The binder covered a largely nonpolar surface of 50S ribosomal protein L6 from the PVC group, where an exposed strand and its flanking loops lie beside a helix.

Target sequence: MTSIEGVGFKAAVQGTNLNLSLGFSHPILFPIPKDIKITVADQTKITIQGADKKVVGQVAADIRRYYPPEPYKGKGVRYAGEQIRRKEGKTVQ

Starting binder: PSLLARLLALAEDESSVEEIVRAAQEIIEDGEGSAEEVVNALSILANLVQENGGSPELKRLVRRYARKARRKVSRERPELIPIVEYIERVVERA

This is the structural model for those sequences.
Amino acid sequence: MTSIEGVGFKAAVQGTNLNLSLGFSHPILFPIPKDIKITVADQTKITIQGADKKVVGQVAADIRRYYPPEPYKGKGVRYAGEQIRRKEGKTVQ
Amino acid sequence: PSLLARLLALAEDESSVEEIVRAAQEIIEDGEGSAEEVVNALSILANLVQENGGSPELKRLVRRYARKARRKVSRERPELIPIVEYIERVVERA
């Protein structure tokens, strides 16, 4: 099970697609692989479950790759439990 | 209604494979669709492949459309290429 969450987008499951809206003129449809269950909470929390951890990981990575986290404002898709922290360079003089 | 909206309706009504493919062809091959619409049509075709047990014939068709889509997407909306790659993986795995 892998969870990802995002800031600055809306997500919903529509039938066999994960519908992602990032302010484009059309939402983008991600087809859900048949052995993968995707659920969405609060339009921002995407949970990806499946028996094949490689497929689960790849799906999560592909969604995150579409809108990766932005380090200063926290926008983007991140893994649940992935803490968006200040980059190391900001804490060193 | 847009061509994409019609395609989505056909897919939700469990229309025949031929009807869905024909509607997707209008978006992808006939030059009517924006890069976003082309990508979304590919997503519907990927679902069709999965619903039909990974039919080798459907996989070949969708790969052909994916190549055409890549050319348009690379020209017009290259940031959507990762989604095309994702769709291709779904089709391959089906």

Helix 3 of this 94-residue minibinder ran along the target's Pro27 to Lys34, hydrogen-bonding to the backbone. Helix 5 lay across the target's Phe30 and Pro31 and its helix from Val55 to Tyr66. All structures and binding effects here were computed, not measured. Each trial mutated the working design, meaning the best binder up to that point.

## Trial 1: positions 82 and 83

Next to the starting binder, the variant with proline 82 to isoleucine and isoleucine 83 to valine was predicted to bind better. In helix 5, Pro82 had only grazed the target's Arg65, whereas Ile82 packed against Arg65 and Tyr66. Val83 kept its predecessor's contacts with the target's Ile28, Phe30 and Tyr66, and the binder's Glu36 and Leu80 now reached Ile28. Fuller packing and removal of a helix-straining proline could both have helped, though neither mutation was tested alone. Both entered the working design.

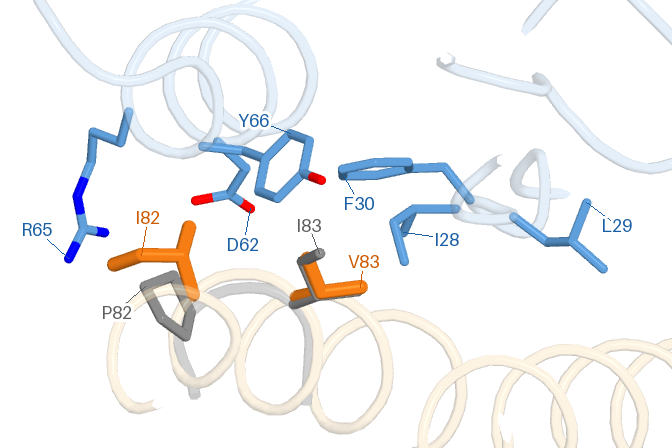
Proline 82 to isoleucine and isoleucine 83 to valine near target Ile28, Phe30, Arg65 and Tyr66, with old side chains gray, new ones orange and target residues blue. Each close-up shows one of several predicted models, with close polar atoms joined by dashes; the description keeps to bonds found in a majority of the models.

## Trial 2: position 36

Glutamate 36 to glutamine did essentially nothing to predicted binding. In helix 3, Glu36 had rested on the target's Ile28. Gln36 kept that contact, touched His26 and hydrogen-bonded to the Pro27 backbone, perhaps merely replacing a bond to water. Glutamate stayed.

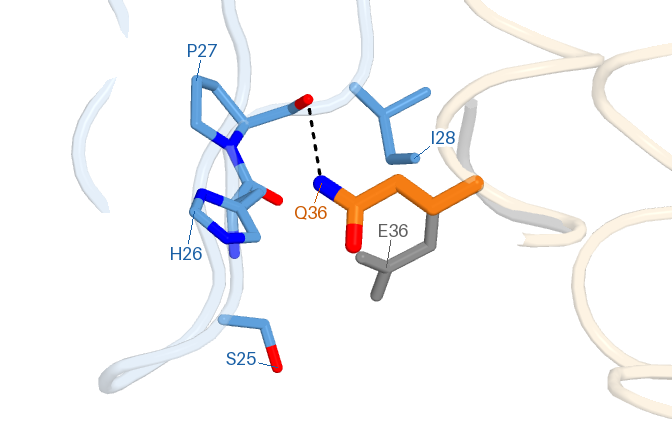
Glutamate 36 to glutamine beside target His26, Pro27 and Ile28.

## Trial 3: positions 7 and 85

With leucine 7 to alanine and glutamate 85 to aspartate, the modelled association was about as strong as in the working design. Position 7, in helix 1, made no steady target contact either way. Glu85 in helix 5 had only brushed the target's Arg65, so the shorter aspartate had little to lose. Neither was kept.

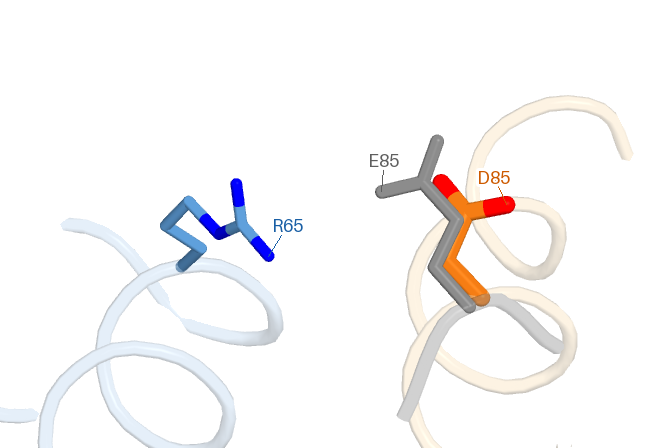
Glutamate 85 to aspartate near target Arg65.

## Trial 4: position 43

Next came serine 43 to phenylalanine, which badly hurt predicted binding. Ser43 in helix 3 had sat against the target's Leu29 and Pro31, hydrogen-bonding to the Leu29 backbone. The variant could not be placed reliably on the target, probably because a ring did not fit where the helix approached so closely. Serine stayed.

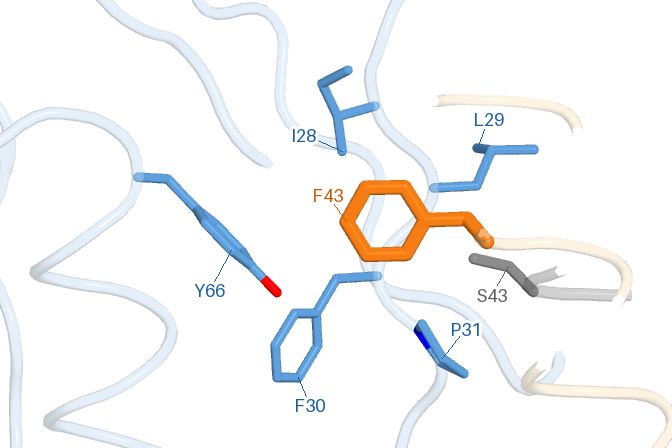
Serine 43 to phenylalanine near target Leu29, Phe30 and Pro31.

## Trial 5: position 36

After glutamate 36 to aspartate, the binder was expected to bind about as before. The shorter side chain exchanged the target's Ile28 for His26. As with glutamine, different contacts brought no advantage, suggesting a permissive position, and the working design stood.

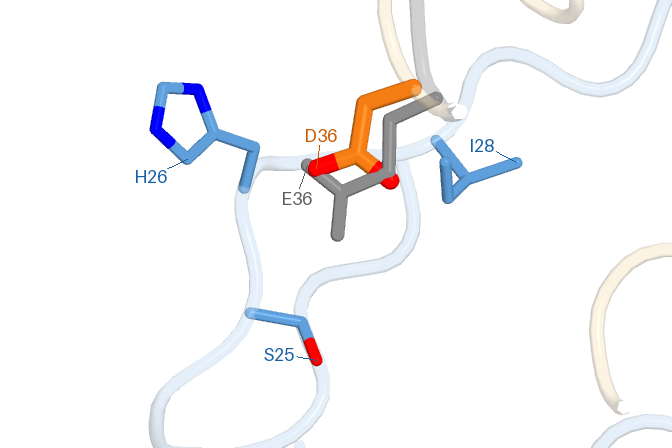
Glutamate 36 to aspartate beside target His26 and Ile28.

## Trial 6: positions 50 and 82

Compared with the working design, the variant with glutamine 50 to lysine and isoleucine 82 to tryptophan was predicted to bind far worse. Gln50 in helix 3 had hydrogen-bonded to the backbone of the target's Ile32 and Lys34 and packed on Pro33 and Lys34. Lysine retained only the Ile32 bond. Trp82 spread onto the target's Phe30, Asp62 and Ile63, but the binder's Val83 lost Tyr66. Either weaker anchoring or crowding could have been responsible, and both mutations were dropped.

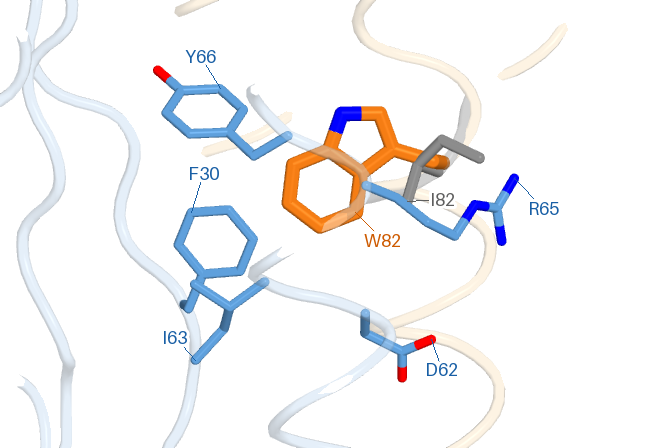
Isoleucine 82 to tryptophan among target Phe30, Asp62, Ile63, Arg65 and Tyr66.

## Trial 7: positions 40 and 86

Asparagine 40 to leucine with tyrosine 86 to lysine sharply reduced predicted binding, leaving no trustworthy arrangement of the complex. Asn40 in helix 3 had hydrogen-bonded to the target backbone at Pro27 and Leu29, which a leucine side chain cannot do. Tyr86 in helix 5 had packed on the target's Phe30, Pro31, Val59 and Asp62 and bonded to the Pro31 backbone; lysine offered a charge in place of that ring. Either loss might have sufficed, and neither mutation was retained.

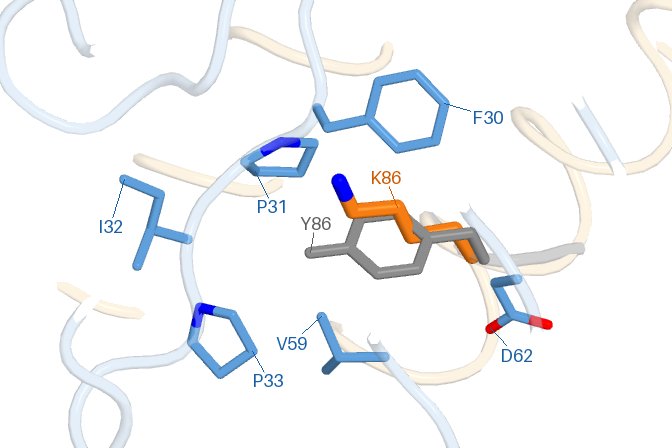
Tyrosine 86 to lysine, laid onto the earlier design's pose, near target Phe30, Pro31, Val59 and Asp62.

## Trial 8: position 93

With arginine 93 to tryptophan, the modelled association was stronger than in the working design. Near the end of helix 5, Arg93 had packed only on the target's Val55. Tryptophan covered Pro33, Val55, Gln58 and Val59, and the binder's Val90 also reached Pro33, although Gln50 lost some contact with Lys34. The broad indole probably suited this mostly nonpolar patch better than a flexible, charged chain. Trp93 joined the working design.

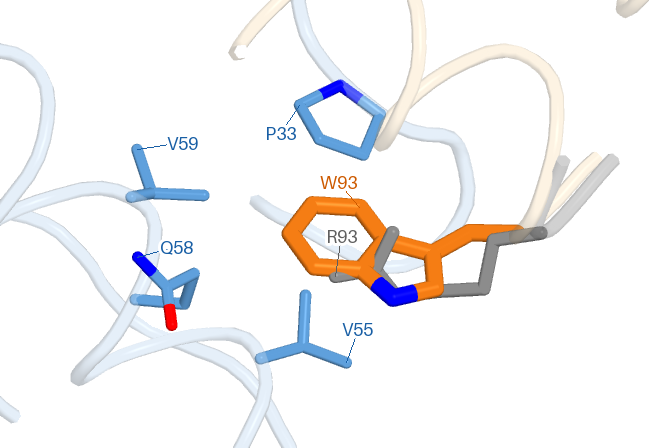
Arginine 93 to tryptophan against target Pro33, Val55, Gln58 and Val59.

## Trial 9: position 37

Then came glutamate 37 to aspartate, which left predicted binding essentially unchanged. In helix 3, Glu37 had no steady partner, and aspartate only skimmed the target's His26. The binder's Ile82 lost a contact with target Asp62, at no evident cost. Glutamate remained.

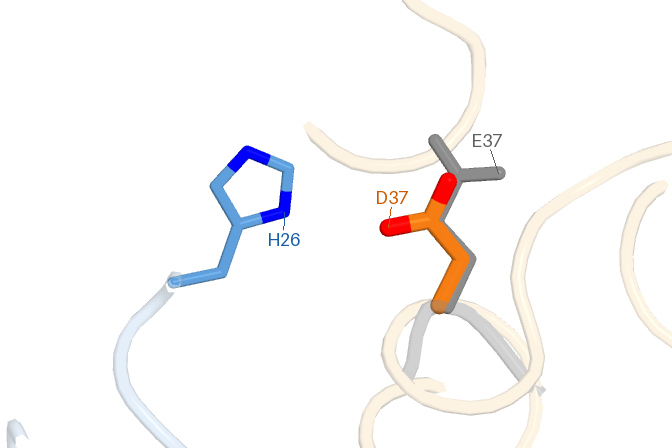
Glutamate 37 to aspartate near target His26.

## Trial 10: positions 32 and 74

After glutamate 32 to arginine and serine 74 to arginine, the binder was expected to hold about as tightly as before. Neither site, in a loop and helix 4 respectively, engaged the target before or after, so the added positive charge presumably found no partner. Neither was adopted.

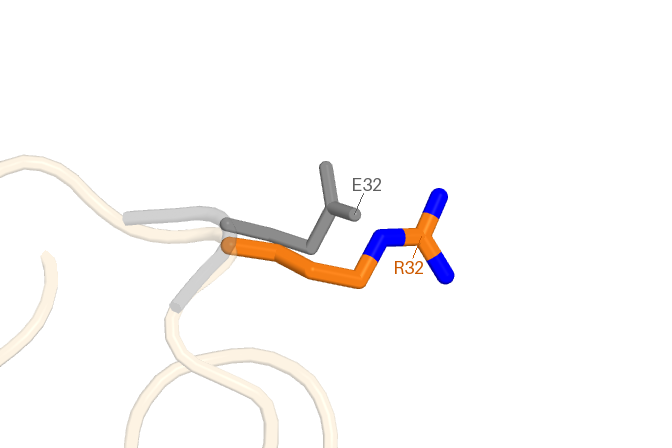
Glutamate 32 to arginine, with no target residue close enough to draw.

## Trial 11: position 43

Next to the working design, the serine 43 to alanine variant was predicted to bind about equally well. Alanine gave up the hydrogen bond to the target's Leu29 backbone but still packed on Leu29 and Pro31. Taken with the phenylalanine result, this suggested that small size mattered more than the hydroxyl. Serine was retained.

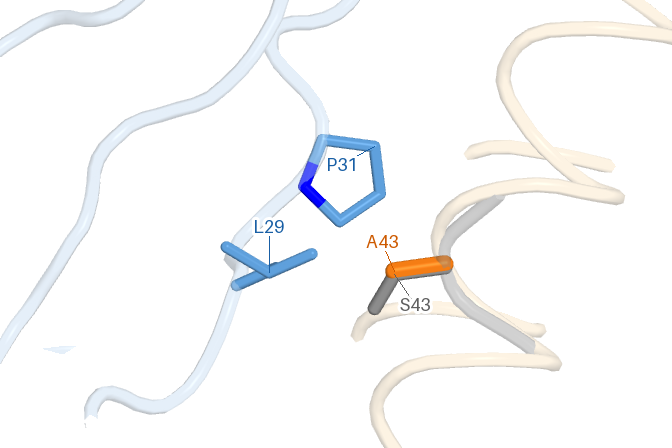
Serine 43 to alanine against target Leu29 and Pro31.

## Trial 12: position 4

Leucine 4 to isoleucine had virtually no effect on computed binding. This conservative swap in helix 1 lay away from the target and was not carried forward.

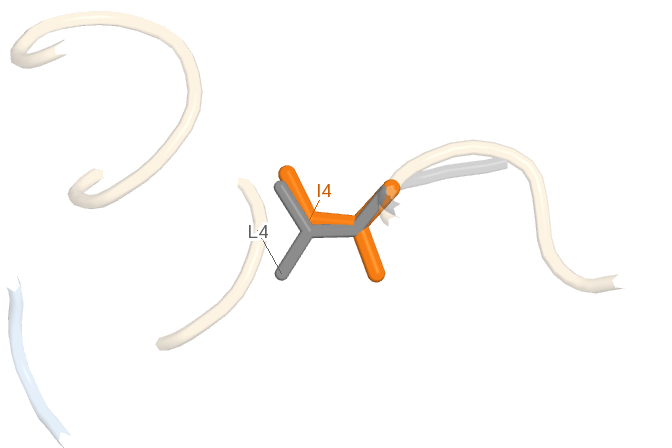
Leucine 4 to isoleucine, with no target residue in drawing range.

## Trial 13: position 31

With glycine 31 to proline, the modelled association was about as strong as before. Proline restricts a backbone, but this binder loop position made no steady target contact with either residue. The binder's Glu36 picked up target His26 without apparent benefit, and glycine stayed.

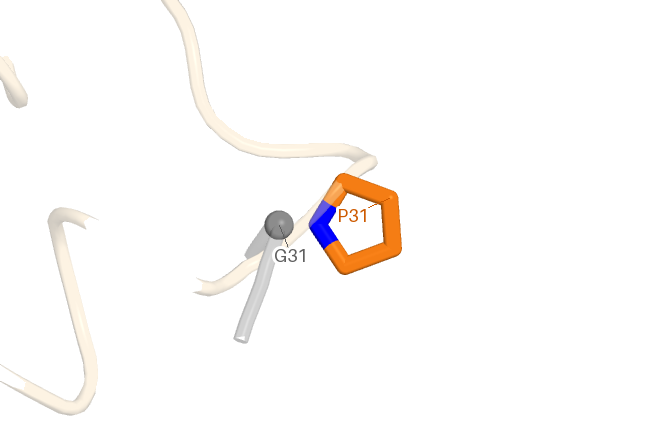
Binder glycine 31 to proline, with no target residue near enough to show.

## Trial 14: positions 50 and 90

The next pair was glutamine 50 to methionine and valine 90 to glutamine, which greatly weakened predicted binding. Methionine lost the amide's hydrogen bonds to the target's Ile32 and Lys34 backbone and the packing on Pro33, leaving a main-chain bond to Lys34. In helix 5, Val90 had packed on the target's Pro31 and Pro33, which the polar glutamine scarcely reached. The binder's Trp93 also lost Pro33 and Val59. The grip around Pro33 seemed to loosen from both helices, and the pair was discarded.

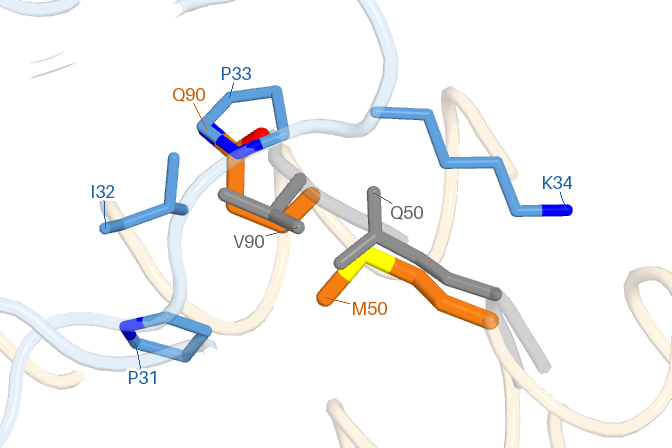
Glutamine 50 to methionine and valine 90 to glutamine around target Pro31, Ile32, Pro33 and Lys34.

## Trial 15: positions 46 and 86

After alanine 46 to glycine and tyrosine 86 to arginine, the binder was expected to bind much more loosely, and no dependable pose emerged. Ala46 in helix 3 and Tyr86 had both packed on the target's Pro31. Glycine removed a methyl group and tends to destabilize helices, while arginine, like lysine earlier, put a charge on a largely nonpolar site. Their effects could not be separated, and neither was kept.

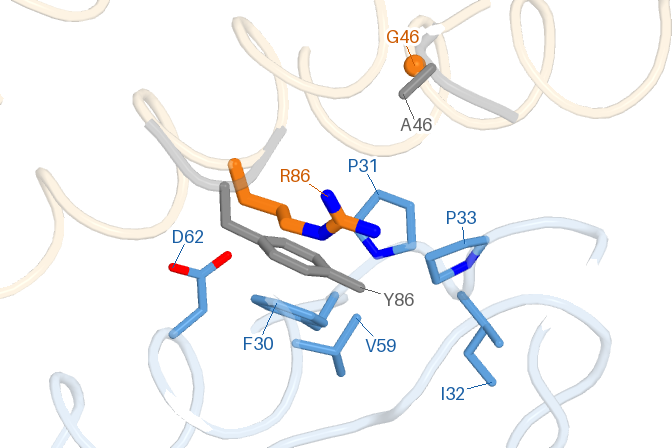
Alanine 46 to glycine and tyrosine 86 to arginine near target Phe30, Pro31, Val59 and Asp62.

## Trial 16: positions 29 and 93

Against the working design, the variant with glutamate 29 to aspartate and tryptophan 93 to arginine was predicted to bind worse. Position 29, in helix 2, made no steady target contact either way. Arg93 fell back to the target's Val55 alone, while the binder's Val90 lost Pro33 and Glu85 lost a salt bridge to Arg65. Since this reversed trial 8, losing the indole was the likely cause. The working design stood.

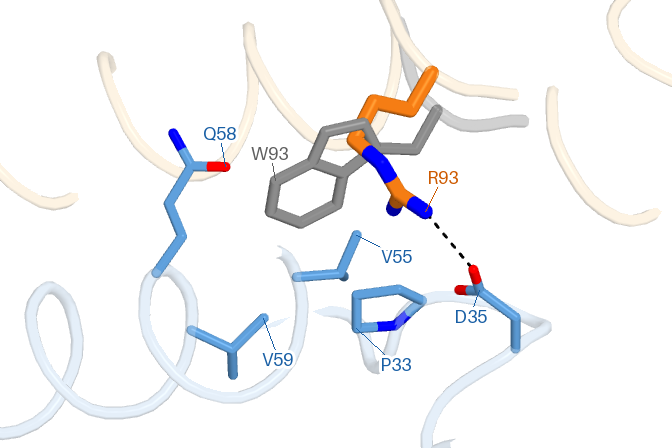
Tryptophan 93 to arginine near target Pro33, Val55, Gln58 and Val59.

## Trial 17: positions 46 and 90

Alanine 46 to glutamate with valine 90 to aspartate cut predicted binding severely, yielding no credible placement on the target. Both original side chains had packed on the target's Pro31, and Val90 on Pro33 too. Burying carboxylates against proline rings would probably be costly, though neither was tested alone. Both were dropped.

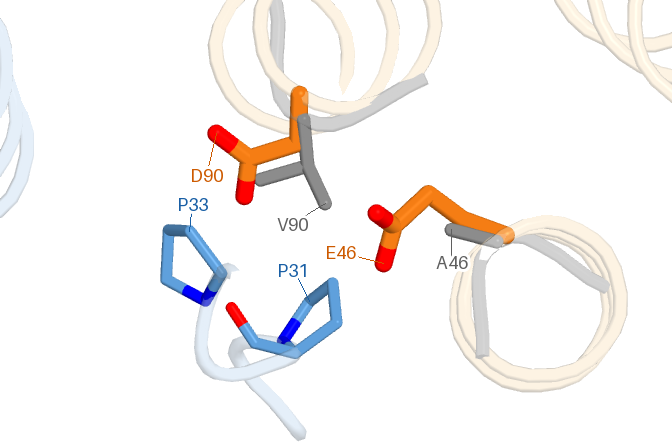
Alanine 46 to glutamate and valine 90 to aspartate, laid onto the earlier design's pose, near target Pro31 and Pro33.

## Trial 18: position 47

With asparagine 47 to tryptophan, the modelled association was weaker than in the working design. Asn47 in helix 3 had hydrogen-bonded to the target's Thr16 and Asn17. Tryptophan bonded to and packed on Thr16 but lost Asn17, suggesting that this polar spot suited a compact amide. Asparagine stayed.

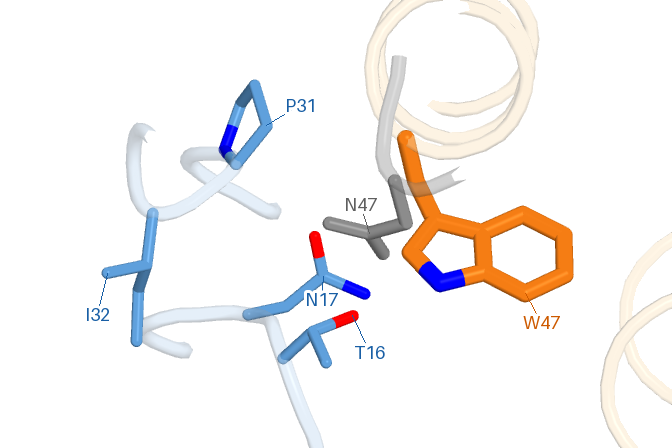
Asparagine 47 to tryptophan near target Thr16 and Asn17.

## The final design and the target's preferences

The best design came from trial 8 and combined proline 82 to isoleucine, isoleucine 83 to valine and arginine 93 to tryptophan. It was predicted to bind far better than the starting binder, with a confidently modelled interface.

Final binder: PSLLARLLALAEDESSVEEIVRAAQEIIEDGEGSAEEVVNALSILANLVQENGGSPELKRLVRRYARKARRKVSRERPELIIVVEYIERVVEWA

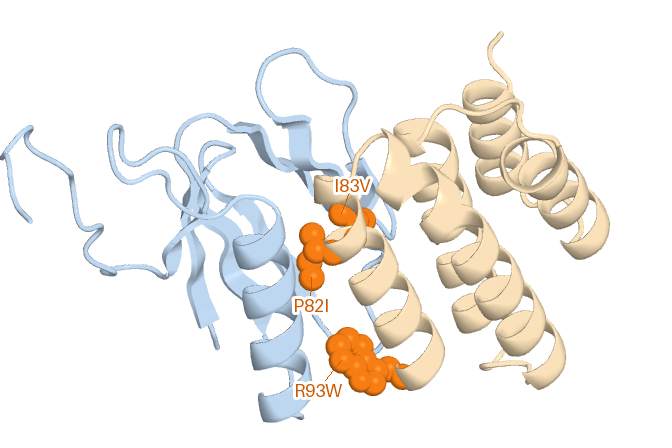
The whole final complex, with the target pale blue, the binder pale orange and side chains differing from the start as orange spheres.

Along helix 5, the predictions favored nonpolar coverage: Ile82 and Val83 around the target's Tyr66, Tyr86 over Phe30 and Pro31, Val90 on Pro31 and Pro33, and tryptophan at 93 between Pro33 and the target helix. The binder's Glu85 and Arg89 formed salt bridges with target Arg65 and Asp62, although shortening Glu85 was tolerated.

Along helix 3, they favored small residues at 43 and 46, and amides at 40, 47 and 50 to hydrogen-bond with the target's backbone, Thr16 and Asn17. Support for positions 40, 46, 50, 82, 83, 86 and 90 came only from paired mutations and was less certain.

The predictions disfavored bulky rings at 43 and 47, and variants that brought charge onto the surface around the target's Pro31 and Pro33. Conservative changes at 36 and 37, and mutations away from the interface, made little predicted difference.